User: How does this starting minibinder sit on its target, the ribosomal protein bS18-alanine N-acetyltransferase from Bacillota?

Target: MKRGRLMADIIIAPMTSGQVEAVAAIEKECFSTPWSNKAFSDAVESELYAYITAIAGEDGTVAGYAGMQVVLDEAEITNIAVAAPYRKRGIAVKLLEGLEMICRKKNVKYLHLEVRESNTAARSLYGKMGFEIDGIRKSFYQKPTENAVLMTKVL

Starting design: MTKEEREFAEDVTRKQVKGMKENDASALMPRIFKRFMKGYLEEIGKPDIIDEFLEVVDDVIDKELYGNN

Modelled complex:
């Protein structure tokens, strides 16, 4: 008996300029203060960033994306999102594993992220992936205003 | 830390805060900015002011990025 094609069909790859519109659309659906198309375009072309996409099916649908800033031995995840139809299928894990692989190739020692304090599902997932809580940033998020839990994975 | 060093910490941090508020991709996120500034201070031979410098950075970020939400 074969598994559903979503897990078998997901490809993780570097984000391209041609994918920016699809990525920005997911960003608007997922975040209250979304990045613009210009911000994603600039990031794709910048050595400061590493951005990747999760591609579903043969038609090249962008199912999700993630990116980070990298400076010296530290990286900070800037965005990670999975489009609503593709959620709860392990795509976020594959995206995080992809970022971690890039971090290891770049000799990054510390991979950081922020997550809404109320987002218990994401916090649980990050914990299972080896991220540990290292702080709280008050009023980090907007619409609504909410604290962020700061988490770091030592690589 | 000198008055000039404190003013520099405030000025460069305010520029980062402006970019962060505008979702400008050239702006460094707070922890990345702090790591960058630590590396810079080590490079120019001023490791002794790192802790005080980064306290100023944190103060500016807390007040101007998060306190104005």
């Amino acid at each position: 008996m074969k598994r559903g094609r979503l897990m078998a069909d997901i490809i993780i790859a570097p984000m391209t300029s041609g994918q920016v519109e699809a990525v920005a659309a997911i960003e608007k659906e997922c975040f209250s203060t979304p990045w613009s198309n210009k911000a994603f375009s600039d990031a794709v072309e910048s050595e400061l960033y590493a951005y990747i996409t999760a591609i579903a099916g043969e038609d090249g649908t962008v199912a999700g994306y993630a990116g980070m800033q990298v400076v010296l031995d530290e990286a900070e995840i800037t965005n990670i999102a999975v489009a609503a139809p593709y959620r709860k299928r392990g795509i976020a894990v594959k995206l995080l594993e992809g970022l971690e692989m890039i971090c290891r190739k770049k000799n990054v020692k510390y991979l950081h992220l922020e997550v809404r304090e109320s987002n218990t599902a994401a916090r649980s997932l990050y914990g299972k992936m080896g991220f540990e809580i290292d702080g709280i940033r008050k009023s980090f998020y907007q619409k609504p205003t909410e604290n962020a839990v700061l988490m770091t994975k030592v690589l | 830390m000198t008055k000039e060093e404190r003013e520099f910490a405030e000025d460069v941090t305010r520029k980062q805060v402006k970019g962060m508020k505008e979702n400008d991709a050239s702006a460094l996120m707070p922890r990345i900015f702090k790591r960058f500034m630590k590396g810079y201070l080590e490079e120019i031979g001023k490791p002794d002011i790192i802790d005080e410098f980064l306290e100023v950075v944190d103060d500016v970020i807390d007040k101007e990025l998060y306190g104005n939400n």

Model: All structures and binding effects here are computed, not measured. The binder lays a loop, including Asn23, Ala25 and Met29, across the target. Its second helix sets Arg31, Ile32 and Arg35 against the target's strands and an adjoining loop, while Asp62 and Tyr66 reach the target's Arg137.

User: With R31Q, I32V, R35F and G39S together, is binding up, down or flat?

Model: Down, by prediction. The binder's Arg31 forms salt bridges with the target's Glu76, Glu114 and Asp134, which neutral glutamine cannot keep. Val32 loses the target's Glu74, Phe35 gives up a salt bridge to its Asp73, and Ser39 makes no steady contact. Losing positive charge against an acidic surface probably hurts, though no single mutation is isolated.

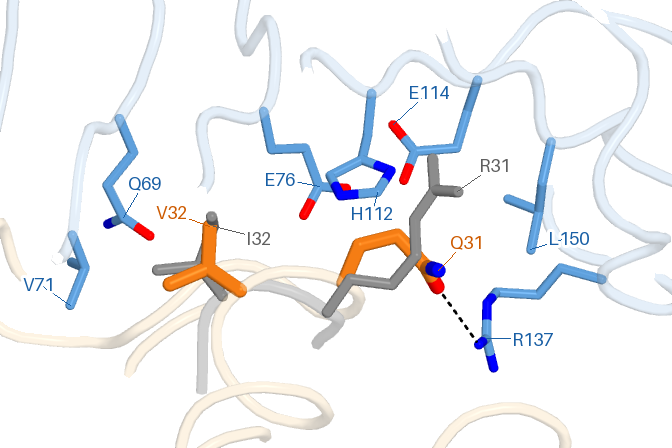
R31Q and I32V near the target's Val71, Glu76 and Glu114, with old side chains gray, new ones orange and target residues blue. In every panel, a dashed line is a polar contact in that particular model; a bond that most other predictions lack is treated as absent in the text.

User: Does A25V weaken binding?

Model: Yes, it is predicted to. The binder's Ala25 rests against the target's Ala39 and Tyr49, and its backbone hydrogen-bonds to that tyrosine. The valine mutant has no reliable placement, so crowding by its branched side chain is only an inference.

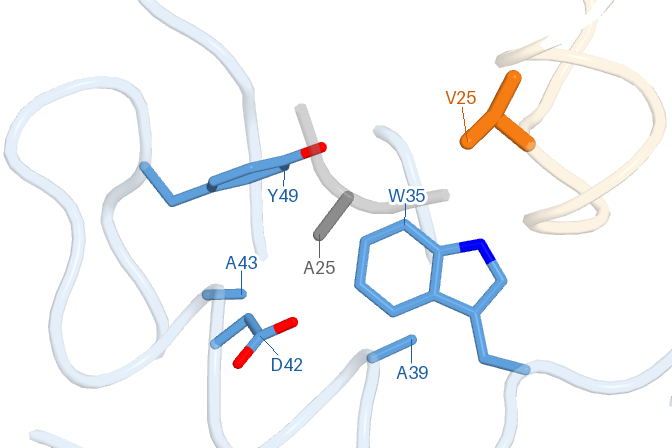
A25V laid onto the parent's pose, beside the target's Ala39 and Tyr49.

User: Imagine the parent with only A25P, M29T, Y40L and D51K changed. How would its affinity compare?

Model: Predicted affinity is comparable. Pro25 keeps the contact with the target's Ala39 and the backbone bond to its Tyr49, so a compact ring seems to fit. Thr29 gives up methionine's packing against the target's Gln69 and Thr78 but adds a hydrogen bond to its Glu76. Binder positions 40 and 51 have no lasting contact either way.

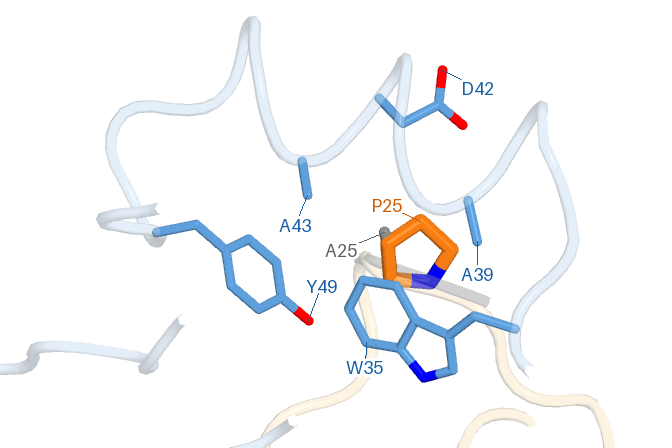
A25P with the target's Trp35, Ala39 and Tyr49.

User: Is the mutant with M29R, R31H, D58Y and D62E predicted to strengthen or weaken binding?

Model: Neither; predicted binding stays about the same. His31 lacks arginine's salt bridges, but the new Arg29 pairs with the target's Glu76 and Glu114, possibly compensating. The binder's Glu62 preserves the salt bridge to the target's Arg137, which Tyr58 only grazes.

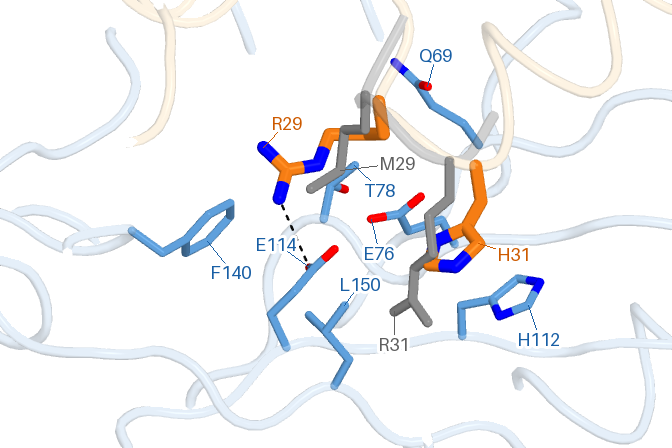
R31H and M29R with the target's Glu76, His112 and Glu114.

User: What about A25F, A27N and M29P: up, down or flat?

Model: Far down in the prediction, with no dependable pose. In the parent, the backbones of Ala27 and Met29 both hydrogen-bond to the target's Gln69. Proline lacks an amide hydrogen and restricts the loop, while phenylalanine may be too bulky at position 25. Either could contribute, as could Asn27.

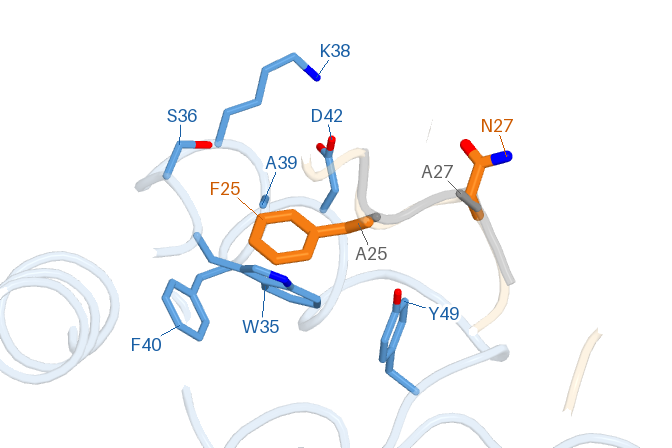
A25F and A27N laid onto the parent's pose, near the target's Trp35, Ala39 and Tyr49.

User: Do N23S, A27M and R35D weaken binding?

Model: Yes, predicted binding falls sharply, and the mutant's placement is uncertain. The binder's Asn23 hydrogen-bonds to the backbone of the target's Thr33 and Pro34, which shorter serine may not reach. Met27 adds bulk to the contacting loop, and Asp35 would put negative charge near the target's Asp73 and Glu74. Their shares cannot be separated.

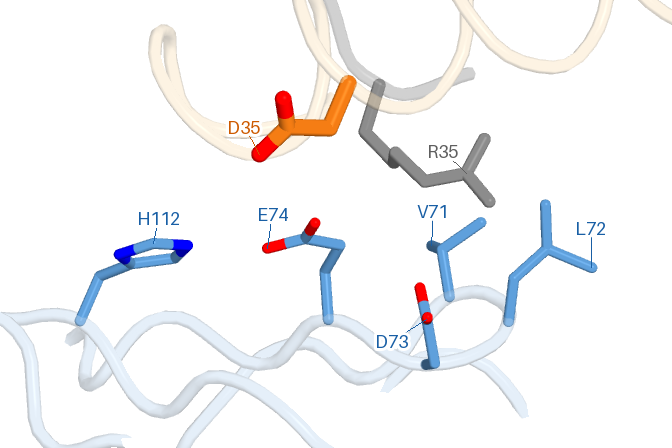
R35D with the target's Leu72, Asp73 and Glu74.

User: Suppose a mutant differs from the parent by A27V, R31I, I32M and N69D. How does its affinity compare?

Model: Predicted affinity is much lower, without a trustworthy pose. Isoleucine cannot make the salt bridges of the binder's Arg31, a plausible cause. However, Val27 also alters the loop, and Met32 replaces an isoleucine nestled against the target's Val71 and Ala75. The binder's Asn69 has no steady contact to lose.

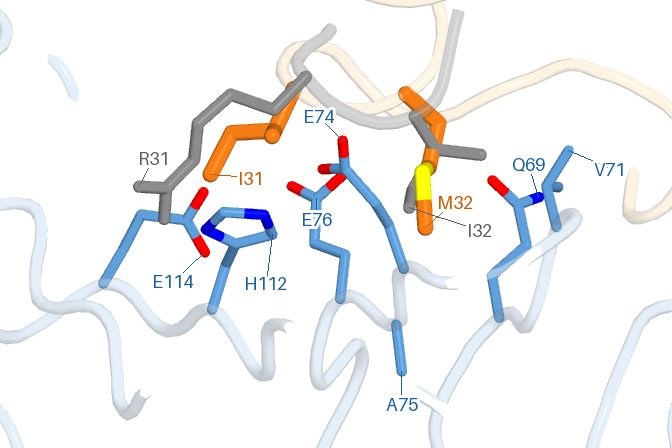
R31I and I32M with the target's Val71, Glu76 and Glu114.

User: Should N23Q, M29T and Y66V together strengthen or weaken binding?

Model: They are predicted to strengthen it, and this mutant becomes the parent. Gln23 still lies against the target's Trp35, now bonding to the backbone of its Pro34 and Ser36. Thr29 adds hydrogen bonds to the target's Gln69 and Glu76. Val66 meets the target's Ser139, while the binder's Ile61 and Leu65 take over tyrosine's contacts with Arg137 and Phe140. The binder's Arg31 loses its bridge to the target's Glu114. M29T also appears in an earlier neutral mutant, so it cannot simply take the credit.

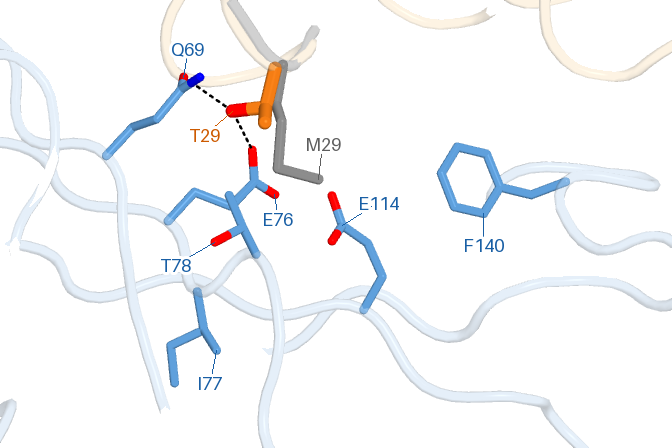
M29T with the target's Gln69, Glu76 and Thr78.

User: Is binding up, down or flat after A25G, R35Q and L65A?

Model: Down, as modelled. Gly25 keeps the backbone bond but loses alanine's packing against the target's Asp42 and Tyr49. Gln35 forfeits salt bridges to the target's Asp73 and Glu74, and Ala65 touches its Gln142 in place of Phe140. A few contacts appear elsewhere, but apparently do not repay these combined losses.

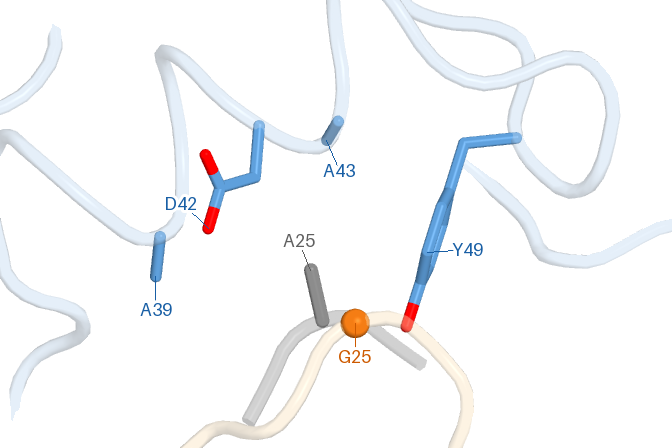
A25G with the target's Ala39, Asp42 and Tyr49.

User: Does I32L weaken binding?

Model: No, it is predicted to strengthen it, and it carries forward. Leucine touches the same target residues as isoleucine: Gln69, Val71, Glu74, Ala75 and Glu76. Nearby, the binder's Leu28 gains the target's Val71, while its Thr29 shifts from Gln69 toward Glu76. The contacts do not clearly explain the gain, though moving the branch one carbon outward may suit the helix and this surface better.

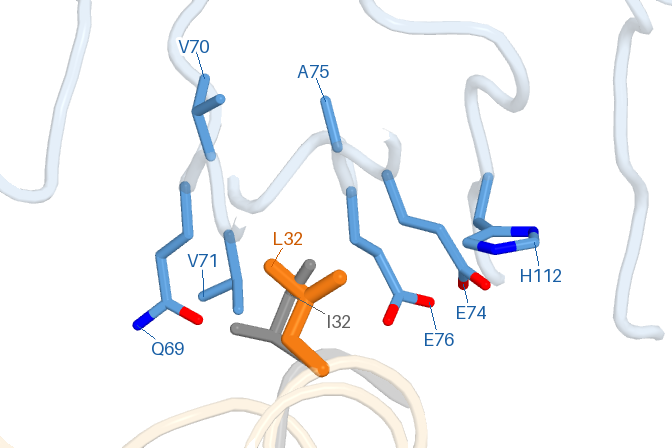
I32L with the target's Val71, Glu74, Ala75 and Glu76.

User: Picture the parent with E10K, M20K, I61V and N69Q. How would affinity compare?

Model: Predicted affinity is higher, making this the new parent. The binder's Gln69 settles against the target's Tyr141, which asparagine only brushes, and its Gln23 gains a hydrogen bond to the target's Ser36. Lys10, Lys20 and Val61 make little or no contact. Added positive charge might suit the acidic site, but the cause is unresolved.

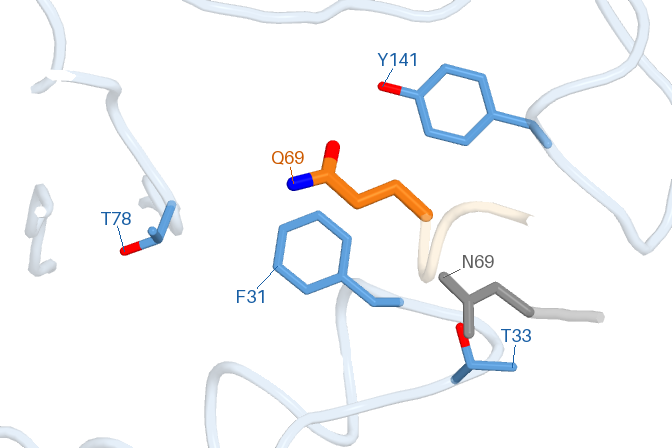
N69Q near the target's Thr33 and Tyr141, with the old binder laid onto the new pose.

User: Is T29I predicted to strengthen or weaken binding?

Model: It is predicted to weaken it greatly, leaving no reliable pose. The binder's Thr29 hydrogen-bonds to the target's Glu76, and isoleucine has no hydroxyl. Yet the starting methionine has none either, so the likelier trouble is a larger, branched, nonpolar group that cannot bend away as methionine can.

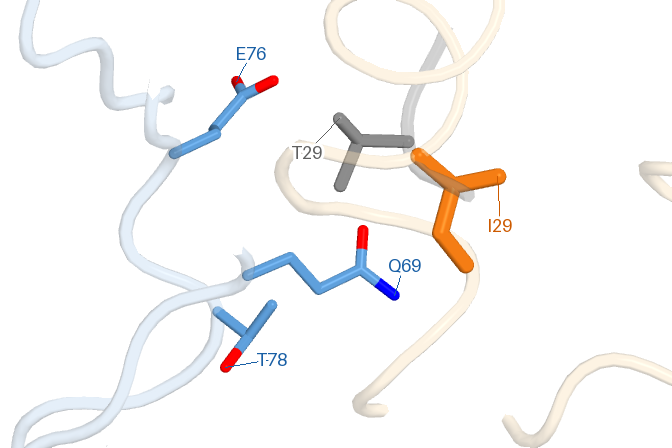
T29I laid onto the parent's pose, beside the target's Gln69, Glu76 and Thr78.

User: With R35F alone, is binding up, down or flat?

Model: The prediction is down. Phenylalanine keeps arginine's packing against the target's Leu72 and Glu74 and adds Val71, but loses the salt bridge to Asp73. The binder's Leu28 also loses the target's Val71. Charge appears more useful here than extra hydrophobic surface.

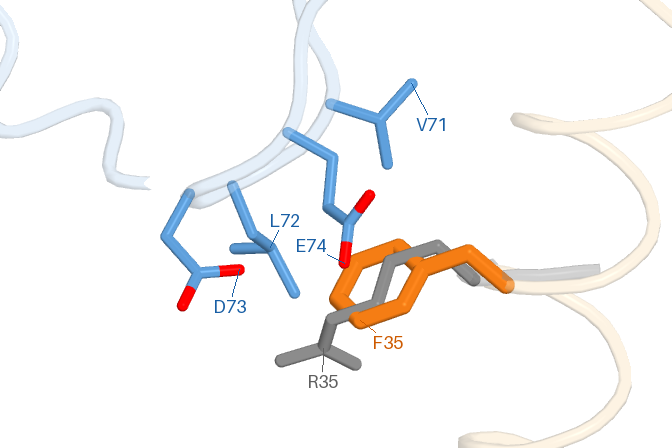
R35F with the target's Val71, Leu72, Asp73 and Glu74.

User: Does the binder mutation Q69S weaken binding?

Model: No, predicted binding looks unaffected, and the parent keeps glutamine. Serine still touches the target's Tyr141, suggesting that this terminal contact does not need a long side chain.

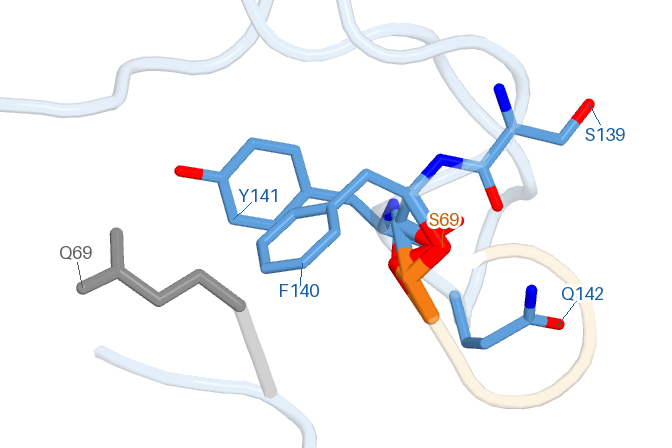
Q69S near the target's Phe140 and Tyr141, with the old binder laid onto the new pose.

User: If the only difference is R31A, how does affinity compare?

Model: It is predicted to be far lower. The binder's Arg31 bridges to the target's Glu76 and Asp134, hydrogen-bonds to Thr152 and the Leu113 backbone, and lies against His112 and Leu150. Alanine retains only His112. As a lone mutation, this shows the arginine's importance, despite its closeness to the target's like-charged Arg137.

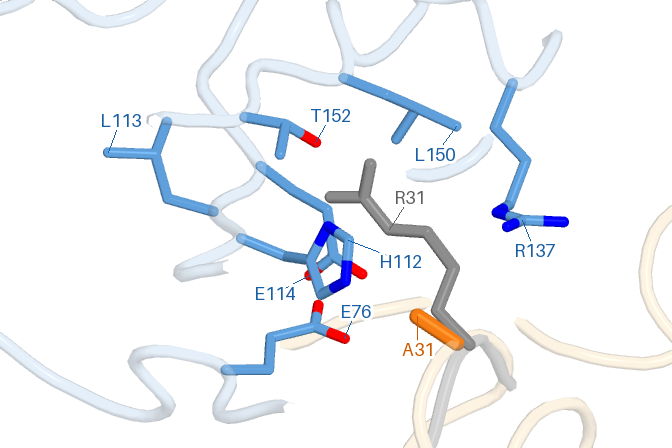
R31A with the target's Glu76, His112, Leu150 and Thr152.

User: Are Q23F, L28Y, T29R and R31F predicted to strengthen or weaken binding?

Model: Predicted binding is much weaker, with no credible pose. Phenylalanines cannot reproduce the side-chain hydrogen bonds of the binder's Gln23 or the salt bridges of its Arg31, and Tyr28 enlarges a leucine that meets the target's Leu48 and Val71. Arg29 is tolerated alongside His31 earlier, but does not rescue this combination.

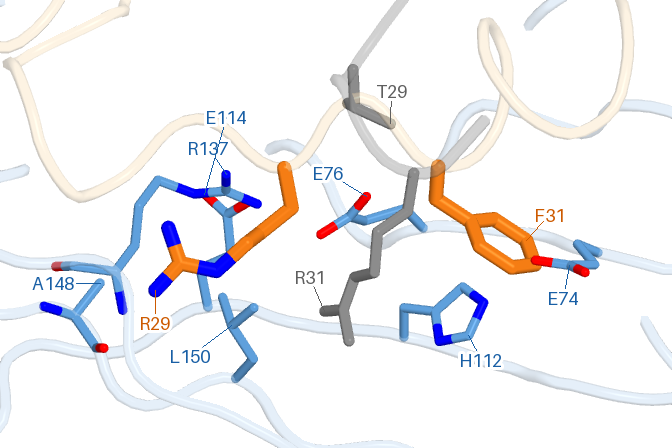
R31F and T29R laid onto the parent's pose, near the target's Glu76, His112 and Glu114.

User: Which design comes out best overall?

Model: The one carrying E10K, M20K, N23Q, M29T, I32L, I61V, Y66V and N69Q. Its predicted binding is far better than the starting design's, and its interface is modelled with confidence.

Final design: MTKEEREFAKDVTRKQVKGKKEQDASALTPRLFKRFMKGYLEEIGKPDIIDEFLEVVDDVVDKELVGNQ

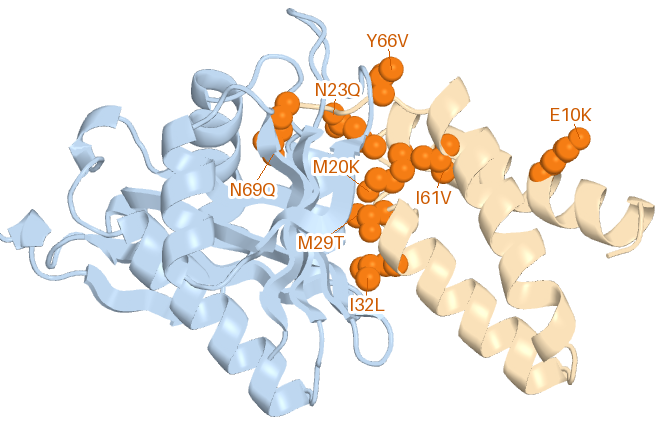
The whole final complex, with the target pale blue, the binder pale orange and side chains that differ from the start as orange spheres.

User: So what does this target want from a binder?

Model: The predictions favor positive charge facing its acidic residues: the binder's Arg31 at the target's Glu76 and Asp134, and Arg35 at its Asp73. Between them, binder position 32 prefers leucine to isoleucine, packing against the target's Val71 and Ala75.

The binder's loop does best with its backbone bonds to the target's Tyr49 and Gln69 intact. That goes with a compact residue such as alanine at 25, alanine at 27, and threonine at 29, where methionine and arginine can also fit. The best design also has glutamine at 23 and leucine at 28, though neither is tested alone. Its tail meets the target's Phe140 and Tyr141, with either glutamine or serine acceptable at the tip.

The predictions disfavor valine at binder position 25, isoleucine at 29, and removing the charge at 35. They also disfavor losing Arg31, which is tolerated only in a mutant where Arg29 reaches part of the same acidic patch.